Reshaping a nanobody against a bacterial sorbitol dehydrogenase

A site that mixes oily side chains with charged ones poses a chemical problem: a binder must cover the nonpolar surface without burying charges that would rather stay in water. The target here, a bacterial membrane-bound, FAD-containing D-sorbitol dehydrogenase, presented such a mixture across helices and loops. All structures and effects on binding described below came from prediction, not from laboratory measurement.

The target sequence, possibly one domain of the protein, was: MDINSPELTEYFYDLSVTLTGFSRFHLQGTGQGELYFKTIHEVIGPNILIDLLKLFHEIDEAAKKSDDNLIRTNRLRLEILGSEQLGPIARNIIKLWYVATWYELPKDWREMYGTKTQDRTFIPSSTAYPEGLLWPAIGVNPPGAKSPGYATWSEEPLVGLPKSKKS

The starting nanobody was: QVKLQESGGGLVQPGGSLRLSCASSVPFSDLLARGWYRQAPGKQRELVAGILPVGGTKYADSVKGRFTISRDDAKNTVFLQMNSLTTEDTAVYYCNALSLEDIDPDLYWGQGTQVTVSS

Folding the sequences together gives this model.
């Protein structure tokens, strides 16, 4: 599959919806999807990125076919987040969407797989920063927010107590 | 576990200034973001200002030009300088911190500090 295939852009949004808990409409509304896709591609290269997106597409299709969102959640946790290769990338996708920042990958990851460019913590574009999901996530509970990392962001402060255990 | 402690709230006259502080039990390098939110009686909590480790800031439109968020990384502290205060700035001000544990964004809050602007 070619890195320029339009299906990969669709797969990236599908993965991003699941990882962030924000709707596709919301993610597209940020205008940052192409920039984040390009950022990931430039750092890690096409092969690992294609593998990640195709794997998630297969997981998502299996969940739809079974009408069972637990399949999506369980396989995402096991096969992507639990992967030494794919997990760090998936967590960086969350950070891109939430705080518009690419974070340096773990040293062991770079030694094992390499990167196509200097892997440093940076903001891909000054225009991405205002569109970060952090700002709406803290203030609101978005529609359809059922993903593990999403619901804890809209909860009221407790006296000295920091977080929900729900993902 | 991130623990946050605010200070600096109080009573001030319109046109006055206050400086809020929020100390964290962890360095900013362990966090994705820090910020200030406020909640007035009967209203929903709203963003006041936020700051990222790489230096980017964001402000609510209602406070732009009057409020400034800043940080002291040696003390793990962020500040909110509030100038030209009006009665509409009266609220409980909360600091927060965002971290990411695996895929779960973890949002931590301080206990809040009252700011009251009245004649």
């Amino acid at each position: 599959m070619d890195i320029n295939s339009p299906e990969l852009t669709e797969y990236f949004y599908d993965l991003s919806v699941t990882l962030t808990g924000f709707s596709r409409f919301h993610l597209q509304g940020t205008g940052q999807g192409e920039l984040y896709f390009k950022t990931i591609h430039e750092v890690i290269g096409p092969n690992i990125l294609i593998d990640l997106l195709k794997l998630f597409h297969e997981i998502d299709e299996a969940a739809k076919k079974s009408d069972d969102n637990l399949i999506r959640t369980n396989r995402l946790r096991l096969e992507i987040l639990g992967s030494e290769q794919l997990g760090p990338i998936a967590r960086n996708i969350i950070k891109l969407w939430y705080v518009a920042t690419w974070y340096e990958l773990p040293k062991d990851w770079r030694e094992m797989y390499g990167t196509k460019t200097q892997d440093r913590t940076f903001i891909p574009s000054s225009t991405a920063y205002p569109e970060g999901l952090l700002w709406p996530a803290i203030g609101v509970n978005p529609p359809g927010a059922k993903s593990p990392g999403y619901a804890t962001w809209s909860e009221e402060p407790l006296v000295g107590l920091p977080k929900s255990k729900k993902s | 576990q991130v623990k946050l402690q605010e200070s600096g709230g109080g009573l001030v006259q319109p046109g006055g200034s206050l400086r809020l502080s929020c100390a964290s039990s962890v360095p900013f390098s362990d966090l994705l973001a820090r910020g200030w939110y406020r909640q007035a009686p009967g209203k929903q909590r709203e963003l006041v200002a936020g700051i990222l480790p790489v230096g980017g800031t964001k402000y609510a439109d209602s406070v732009k030009g009057r409020f400034t968020i800043s940080r002291d990384d040696a003390k793990n502290t962020v500040f909110l300088q509030m100038n030209s205060l009006t009665t509409e700035d009266t609220a409980v001000y909360y600091c927060n911190a965002l971290s990411l544990e695996d895929i779960d964004p973890d949002l931590y809050w301080g206990q809040g500090t009252q700011v009251t602007v009245s004649s």

Residues are numbered sequentially along each chain, not by an antibody scheme. Substitutions always refer to the binder, whose variable loops are CDR1, CDR2 and CDR3. Each candidate was made from, and compared with, the best design so far, called the parent sequence.

The first candidate combined L52T and K58Y in CDR2 with D106Y in CDR3. L52 had touched target V99 and Y129, K58 had met target Y129 and W135, and D106 had lacked a steady partner. The modelled interface was about as stable as before, and the parent sequence stayed. In a shifted pose, T52 kept only target Y129 and Y58 only target W135, while Y106 reached target K163 and K165. Gains and losses may have cancelled.

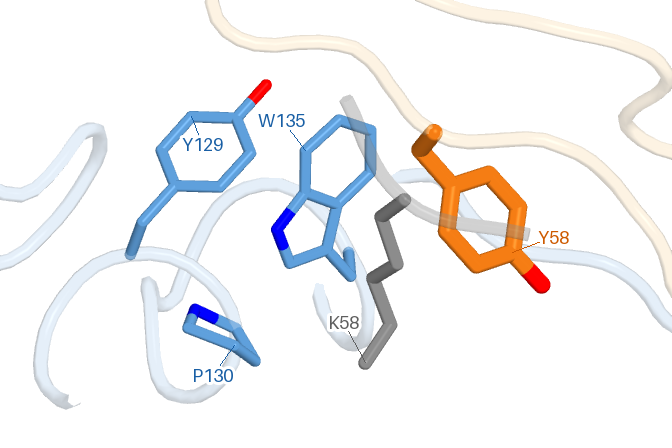
K58Y near target Y129, P130 and W135, with the old side chain gray, the new one orange and target residues blue. The close-ups each come from a single predicted structure, whose polar contacts are dashed; some don't hold up in repeat predictions, and the text doesn't count them.

The next candidate carried P105V, D106Y and L107Q, all in CDR3. P105 had rested on target Y98 and L107 on target I138, with D106 unengaged. This set was predicted to outperform the parent sequence and replaced it. V105 and Q107 kept the same partners, and Y106 met target K165. Removing proline's rigid ring may have let the loop settle differently, though no substitution could be credited alone.

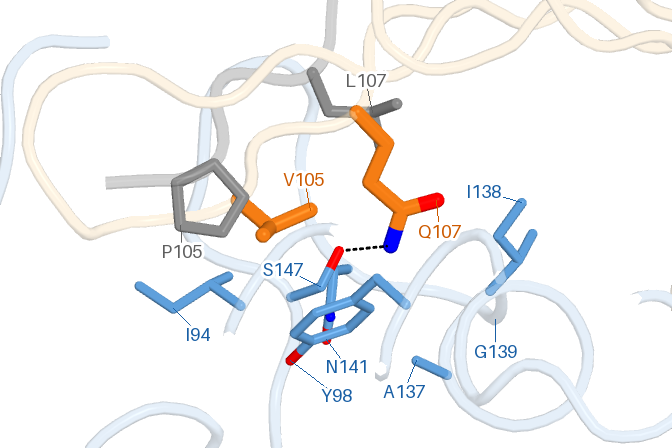
L107Q and P105V with target I94, Y98, A137 and I138.

L52F and T57W in CDR2 came with I103E in CDR3. L52 had lain against target V99 and Y129, T57 had grazed target Y129, and I103 had contacted target R77 and L81. The complex was predicted to form far less readily, and the candidate was dropped. No reliable pose emerged. The aromatic rings may have crowded CDR2, or glutamate may have been ill suited to the nonpolar surface around target L81.

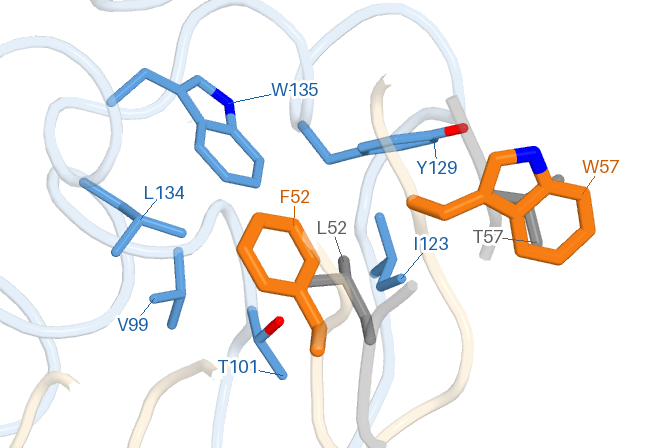
L52F and T57W with target V99, I123, Y129 and W135.

A33D in CDR1 was paired with V54Y in CDR2. A33 had lightly brushed target V99 and L134, and V54 had sat on target T121 and I123. Against the parent sequence, predicted binding was roughly equivalent, so neither was kept. D33 hydrogen-bonded to target Y129, but Y54 retained only target T121, and binder L52 left target V99. The new polar bond may merely have offset lost packing.

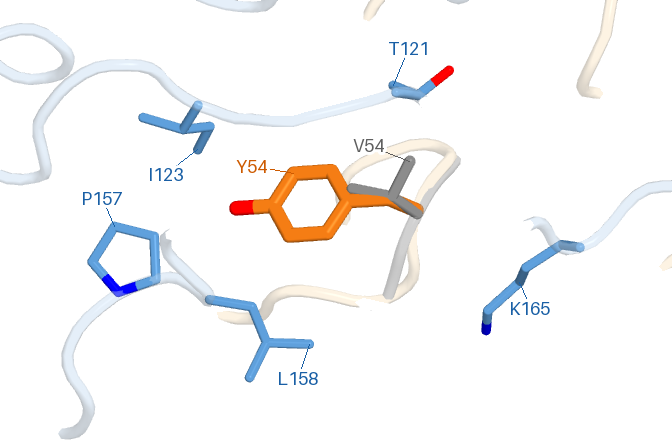
V54Y near target T121 and I123, with the old binder laid onto the new pose.

L100A and the reversion Q107L both altered CDR3. L100 had spanned target R91, I94 and K95, while Q107 had touched target I138. The computed strength of binding shrank, and the parent sequence stood. L107 still met target I138, and binder D102 gained a salt bridge to target R91, but A100 held nothing steadily. Alanine was probably too short to reach the helix, although the reversion may also have cost something.

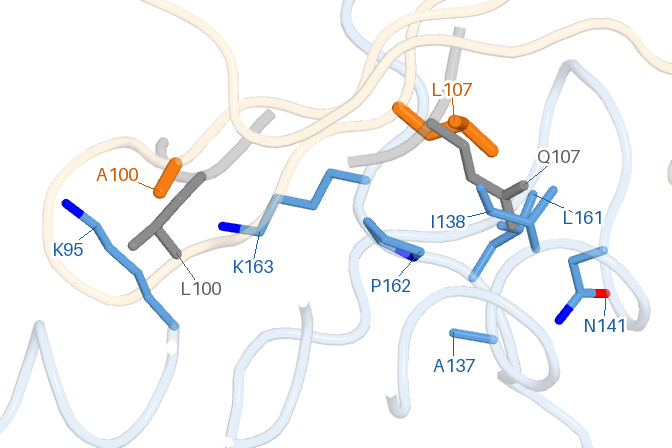
Q107L and L100A with target K95, A137 and I138.

Another candidate joined G56R in CDR2 to L98V in CDR3. G56 had made only faint contact with target Y129, and L98 had covered target L134. The modelled interface became more stable, making this the parent sequence. R56 lay against target I123 and Y129, and V98 reached target I138 as well as L134. Arginine plausibly supplied packing surface that glycine lacked, while valine may have fitted the shifted pose better.

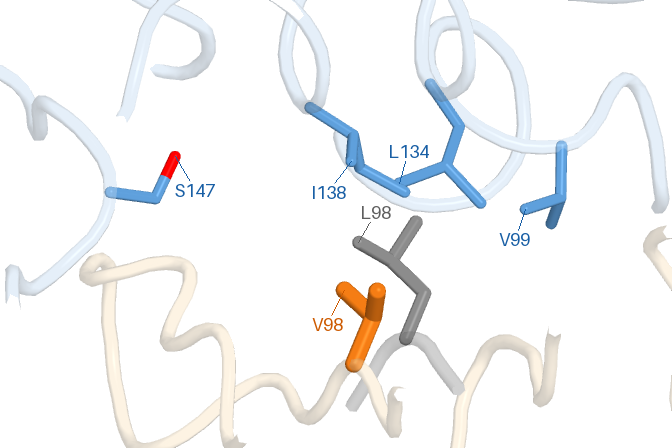
L98V with target V99, L134 and I138.

R56K was then tried with Q107L. R56 had contacted target I123 and Y129, and Q107 target I138. The pair was predicted to underperform the parent sequence and was set aside. K56 kept both partners, and L107 added backbone hydrogen bonds to target K163 and K165. Elsewhere, binder L100 lost target R91 and binder W109 lost target P143. The extra bonds may have come at the price of a poorer overall fit.

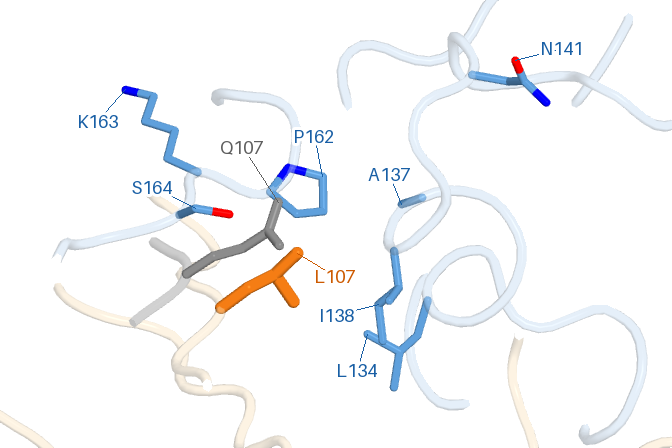
Q107L with target I138, P162 and K163.

L32M in CDR1 accompanied P53R in CDR2. L32 had nestled against target K95 and V99, and P53 had skimmed target Y103. The complex was expected to form much less readily, so the parent sequence remained. M32 kept its partners, and both new residues touched target Y103, while binder L100 lost target R91. These contacts did not explain so large a drop; proline may have been holding CDR2 in shape.

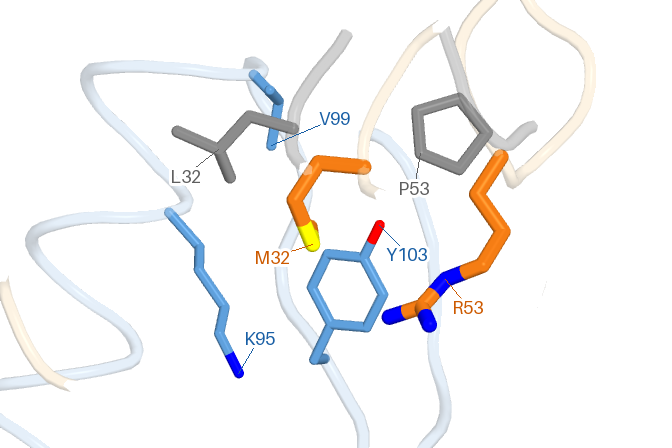
L32M and P53R with target K95, V99 and Y103.

R56F came with Y106A. R56 had leaned on target I123 and Y129, whereas Y106 had no lasting contact in this parent sequence. Predicted binding was about equivalent, and nothing was carried forward. F56 held the same partners and A106 remained free. This suggested that position 56 offered packing surface more than charge.

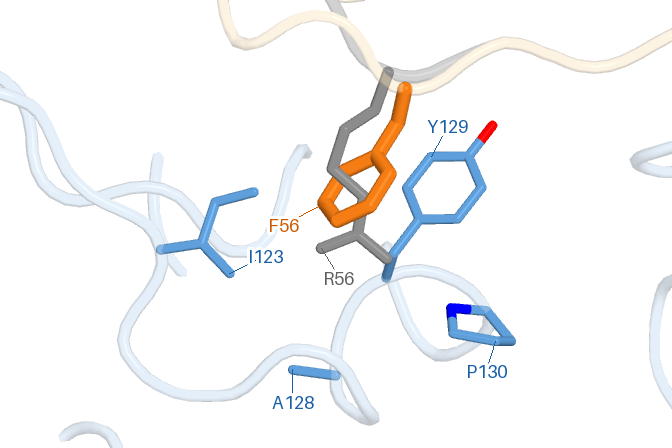
R56F with target I123, A128, Y129 and P130.

I51N in CDR2 was combined with I103K and Q107I in CDR3. I51 had just reached target W135, I103 had touched target L19, R77 and L81, and Q107 had met target I138. Predicted binding strength fell, and the set was discarded. N51 lost its contact, and K103 placed a positive charge near target R77, a likely source of repulsion. I107 formed backbone bonds to target K163 and K165, which again brought no overall gain.

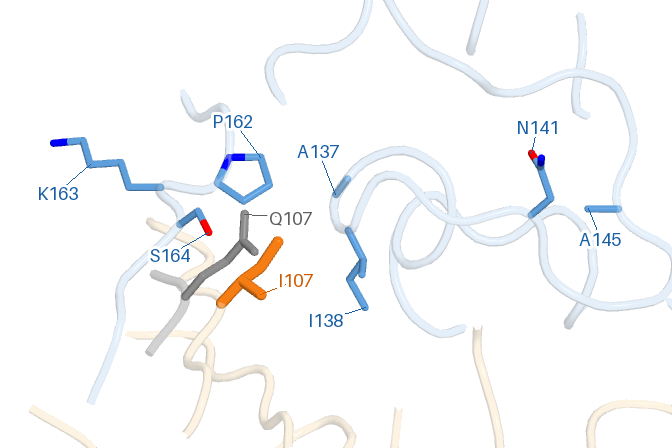
Q107I with target A137, I138, P162 and K163.

L32G, R56P and V105D touched all the CDRs. L32 had contacted target K95 and V99, R56 target I123 and Y129, and V105 target Y98. The interface was predicted to be far less stable, leaving the parent sequence in place. The complex could not be modelled reliably. Glycine removed a side chain, proline constrained the backbone, and aspartate put charge where valine had packed; any of these could have been responsible.

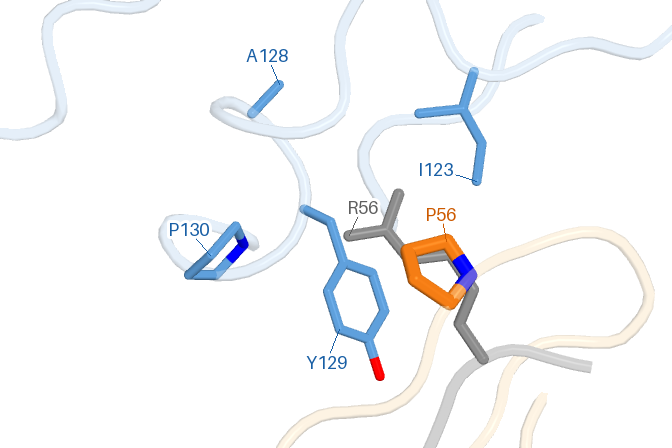
R56P with target I123, Y129 and P130.

D102G and I103L changed neighbours in CDR3. D102 had formed a salt bridge with target R77, and I103 had touched target L19, R77 and L81. The pair was predicted to surpass the parent sequence and took its place. G102 only brushed target I94, but L103 added target L76 to the existing partners. Glycine's flexibility and leucine's different branching may together have seated the loop better, outweighing the lost salt bridge.

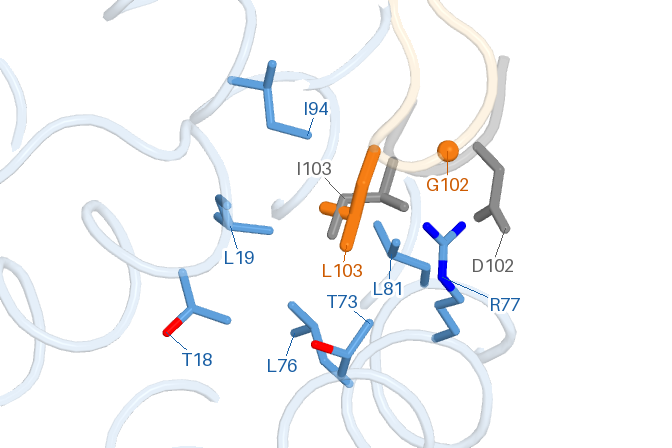
I103L and D102G with target L19, L76, R77, L81 and I94.

R34M in CDR1 joined L52T and P53S in CDR2. R34 had grazed target W135, L52 had packed against target V99 and W135, and P53 had brushed target Y103. The complex was expected to form less readily, and the candidate was not kept. M34 and T52 made only slight contacts. S53 hydrogen-bonded to target Y103, but binder V54 lost target I123. As with P53R, losing proline may have loosened the loop.

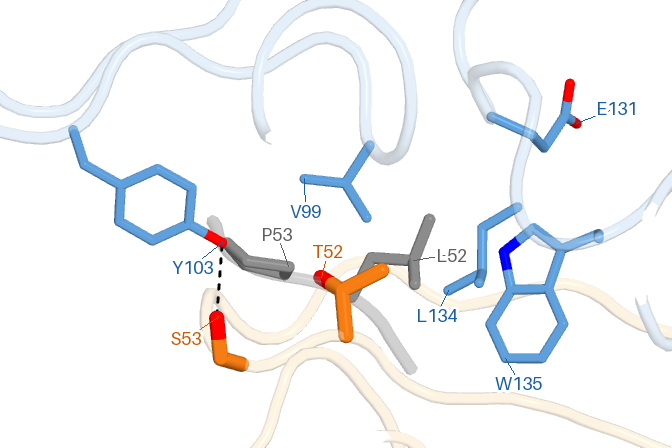
L52T and P53S with target V99, Y103 and W135.

L52T appeared again, with S99K in CDR3. L52 had touched target V99 and W135, while S99 had no stable partner. Compared with the parent sequence, which stayed, computed binding was much the same. T52 held target V99 and K99 remained unengaged. Threonine therefore seemed tolerable, pointing to its companions as the cause of the preceding loss.

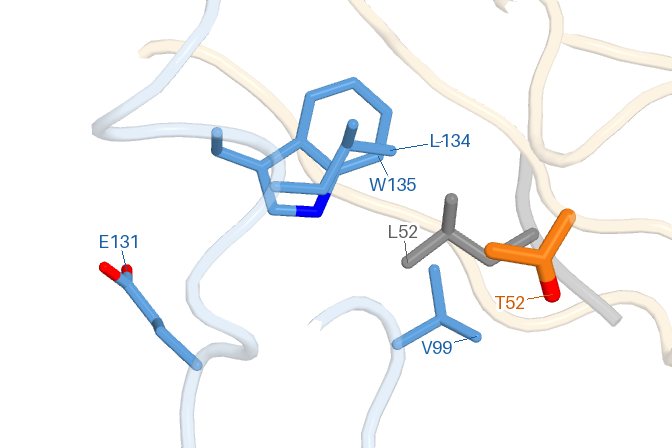
L52T with target V99, L134 and W135.

R56K was next paired with L100M. R56 had touched target I123 and hydrogen-bonded to the backbone of target P130, and L100 had lain on target I94 and K95. Predicted binding strength persisted at about the same level, and the parent sequence was retained. K56 met target I123 and Y129, and M100 covered target R91, I94 and K95. Both long side chains apparently did similar work to those they replaced.

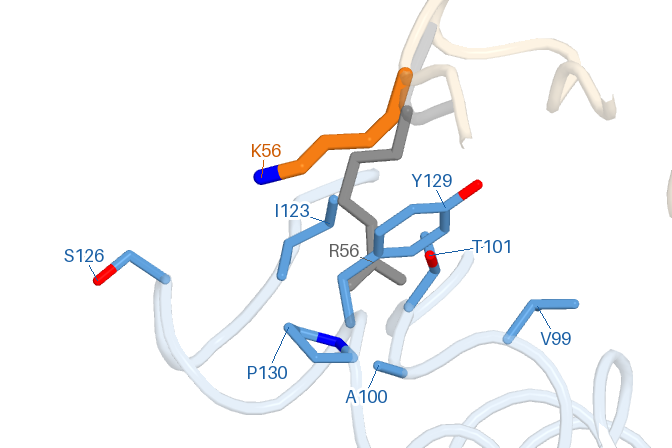
R56K with target I123, Y129 and P130.

F28L in CDR1 was tested with L52T. F28 had made no steady target contact, and L52 had met target V99 and W135. The modelled interface was more stable, and this became the parent sequence. L28 stayed unengaged and T52 kept target V99. As the pose shifted, binder Y37 regained target I138, binder V98 regained target L134, and binder L100 formed a backbone hydrogen bond to target R91. Since L52T had brought no gain in other combinations, F28L may have helped indirectly by reshaping CDR1.

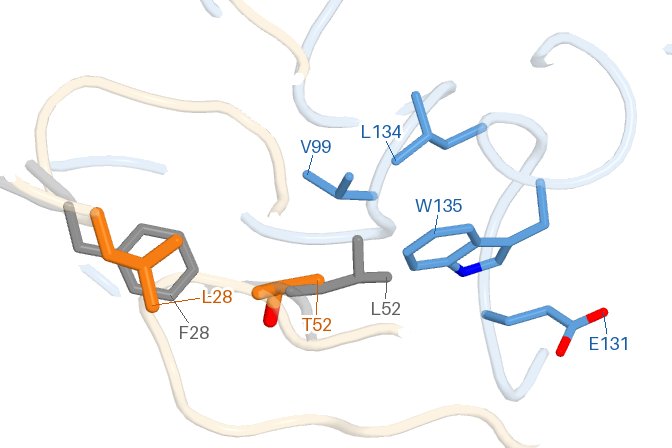
L52T and F28L with target V99, L134 and W135.

A33I, T52D and L103T altered one position in each CDR. A33 had rested on target W135, T52 on target V99, and L103 among target L19, L76, L81, A90, R91 and I94. The set was predicted to fall far below the parent sequence and was rejected. No dependable pose was found. Threonine probably underfilled the pocket, though aspartate beside target V99 or added bulk beside target W135 could also have hurt.

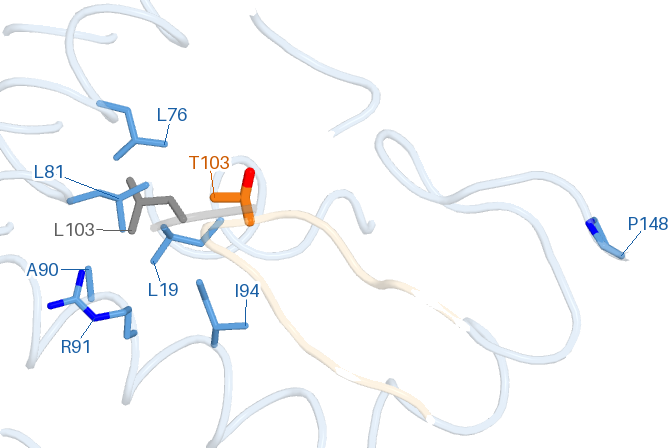
L103T with target L19, L76, L81, A90, R91 and I94.

The best design overall carried F28L, L52T, G56R, L98V, D102G, I103L, P105V, D106Y and L107Q. It had a confidently modelled interface and was predicted to bind far better than the starting nanobody.

Its sequence was: QVKLQESGGGLVQPGGSLRLSCASSVPLSDLLARGWYRQAPGKQRELVAGITPVGRTKYADSVKGRFTISRDDAKNTVFLQMNSLTTEDTAVYYCNAVSLEGLDVYQYWGQGTQVTVSS

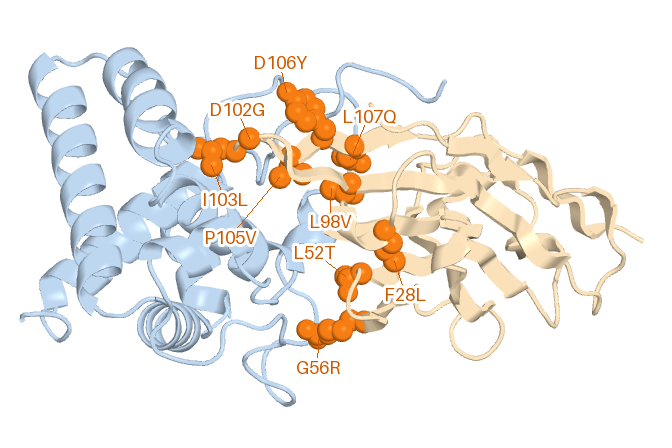
The whole final complex, with the target pale blue, the binder pale orange and side chains that differ from the start as orange spheres.

The predictions favored a binder anchored by nonpolar CDR3 side chains: leucine at 103 in the pocket around target L19, L76, L81 and I94, leucine or methionine at 100 along target R91, I94 and K95, and valines at 98 and 105 against target L134 and Y98. Glycine at 102 and glutamine at 107 accompanied gains. In CDR2, the models favored compact threonine or leucine at 52, proline at 53, and a sizeable side chain at 56 near target I123. Binder L32 covered target K95, framework Y37, L47 and W109 covered target W135 and I138, and binder K58 and D104 formed salt bridges with target E131 and R77.

The predictions disfavored sets with charged or small polar residues at 103, truncation at 32 or 100, replacement of proline 53, or leucine or isoleucine at 107. Because substitutions always came in groups, these preferences remained inferences. Added hydrogen bonds did not by themselves signal better predicted binding, and the models tended to favor designs that kept the nonpolar anchors seated.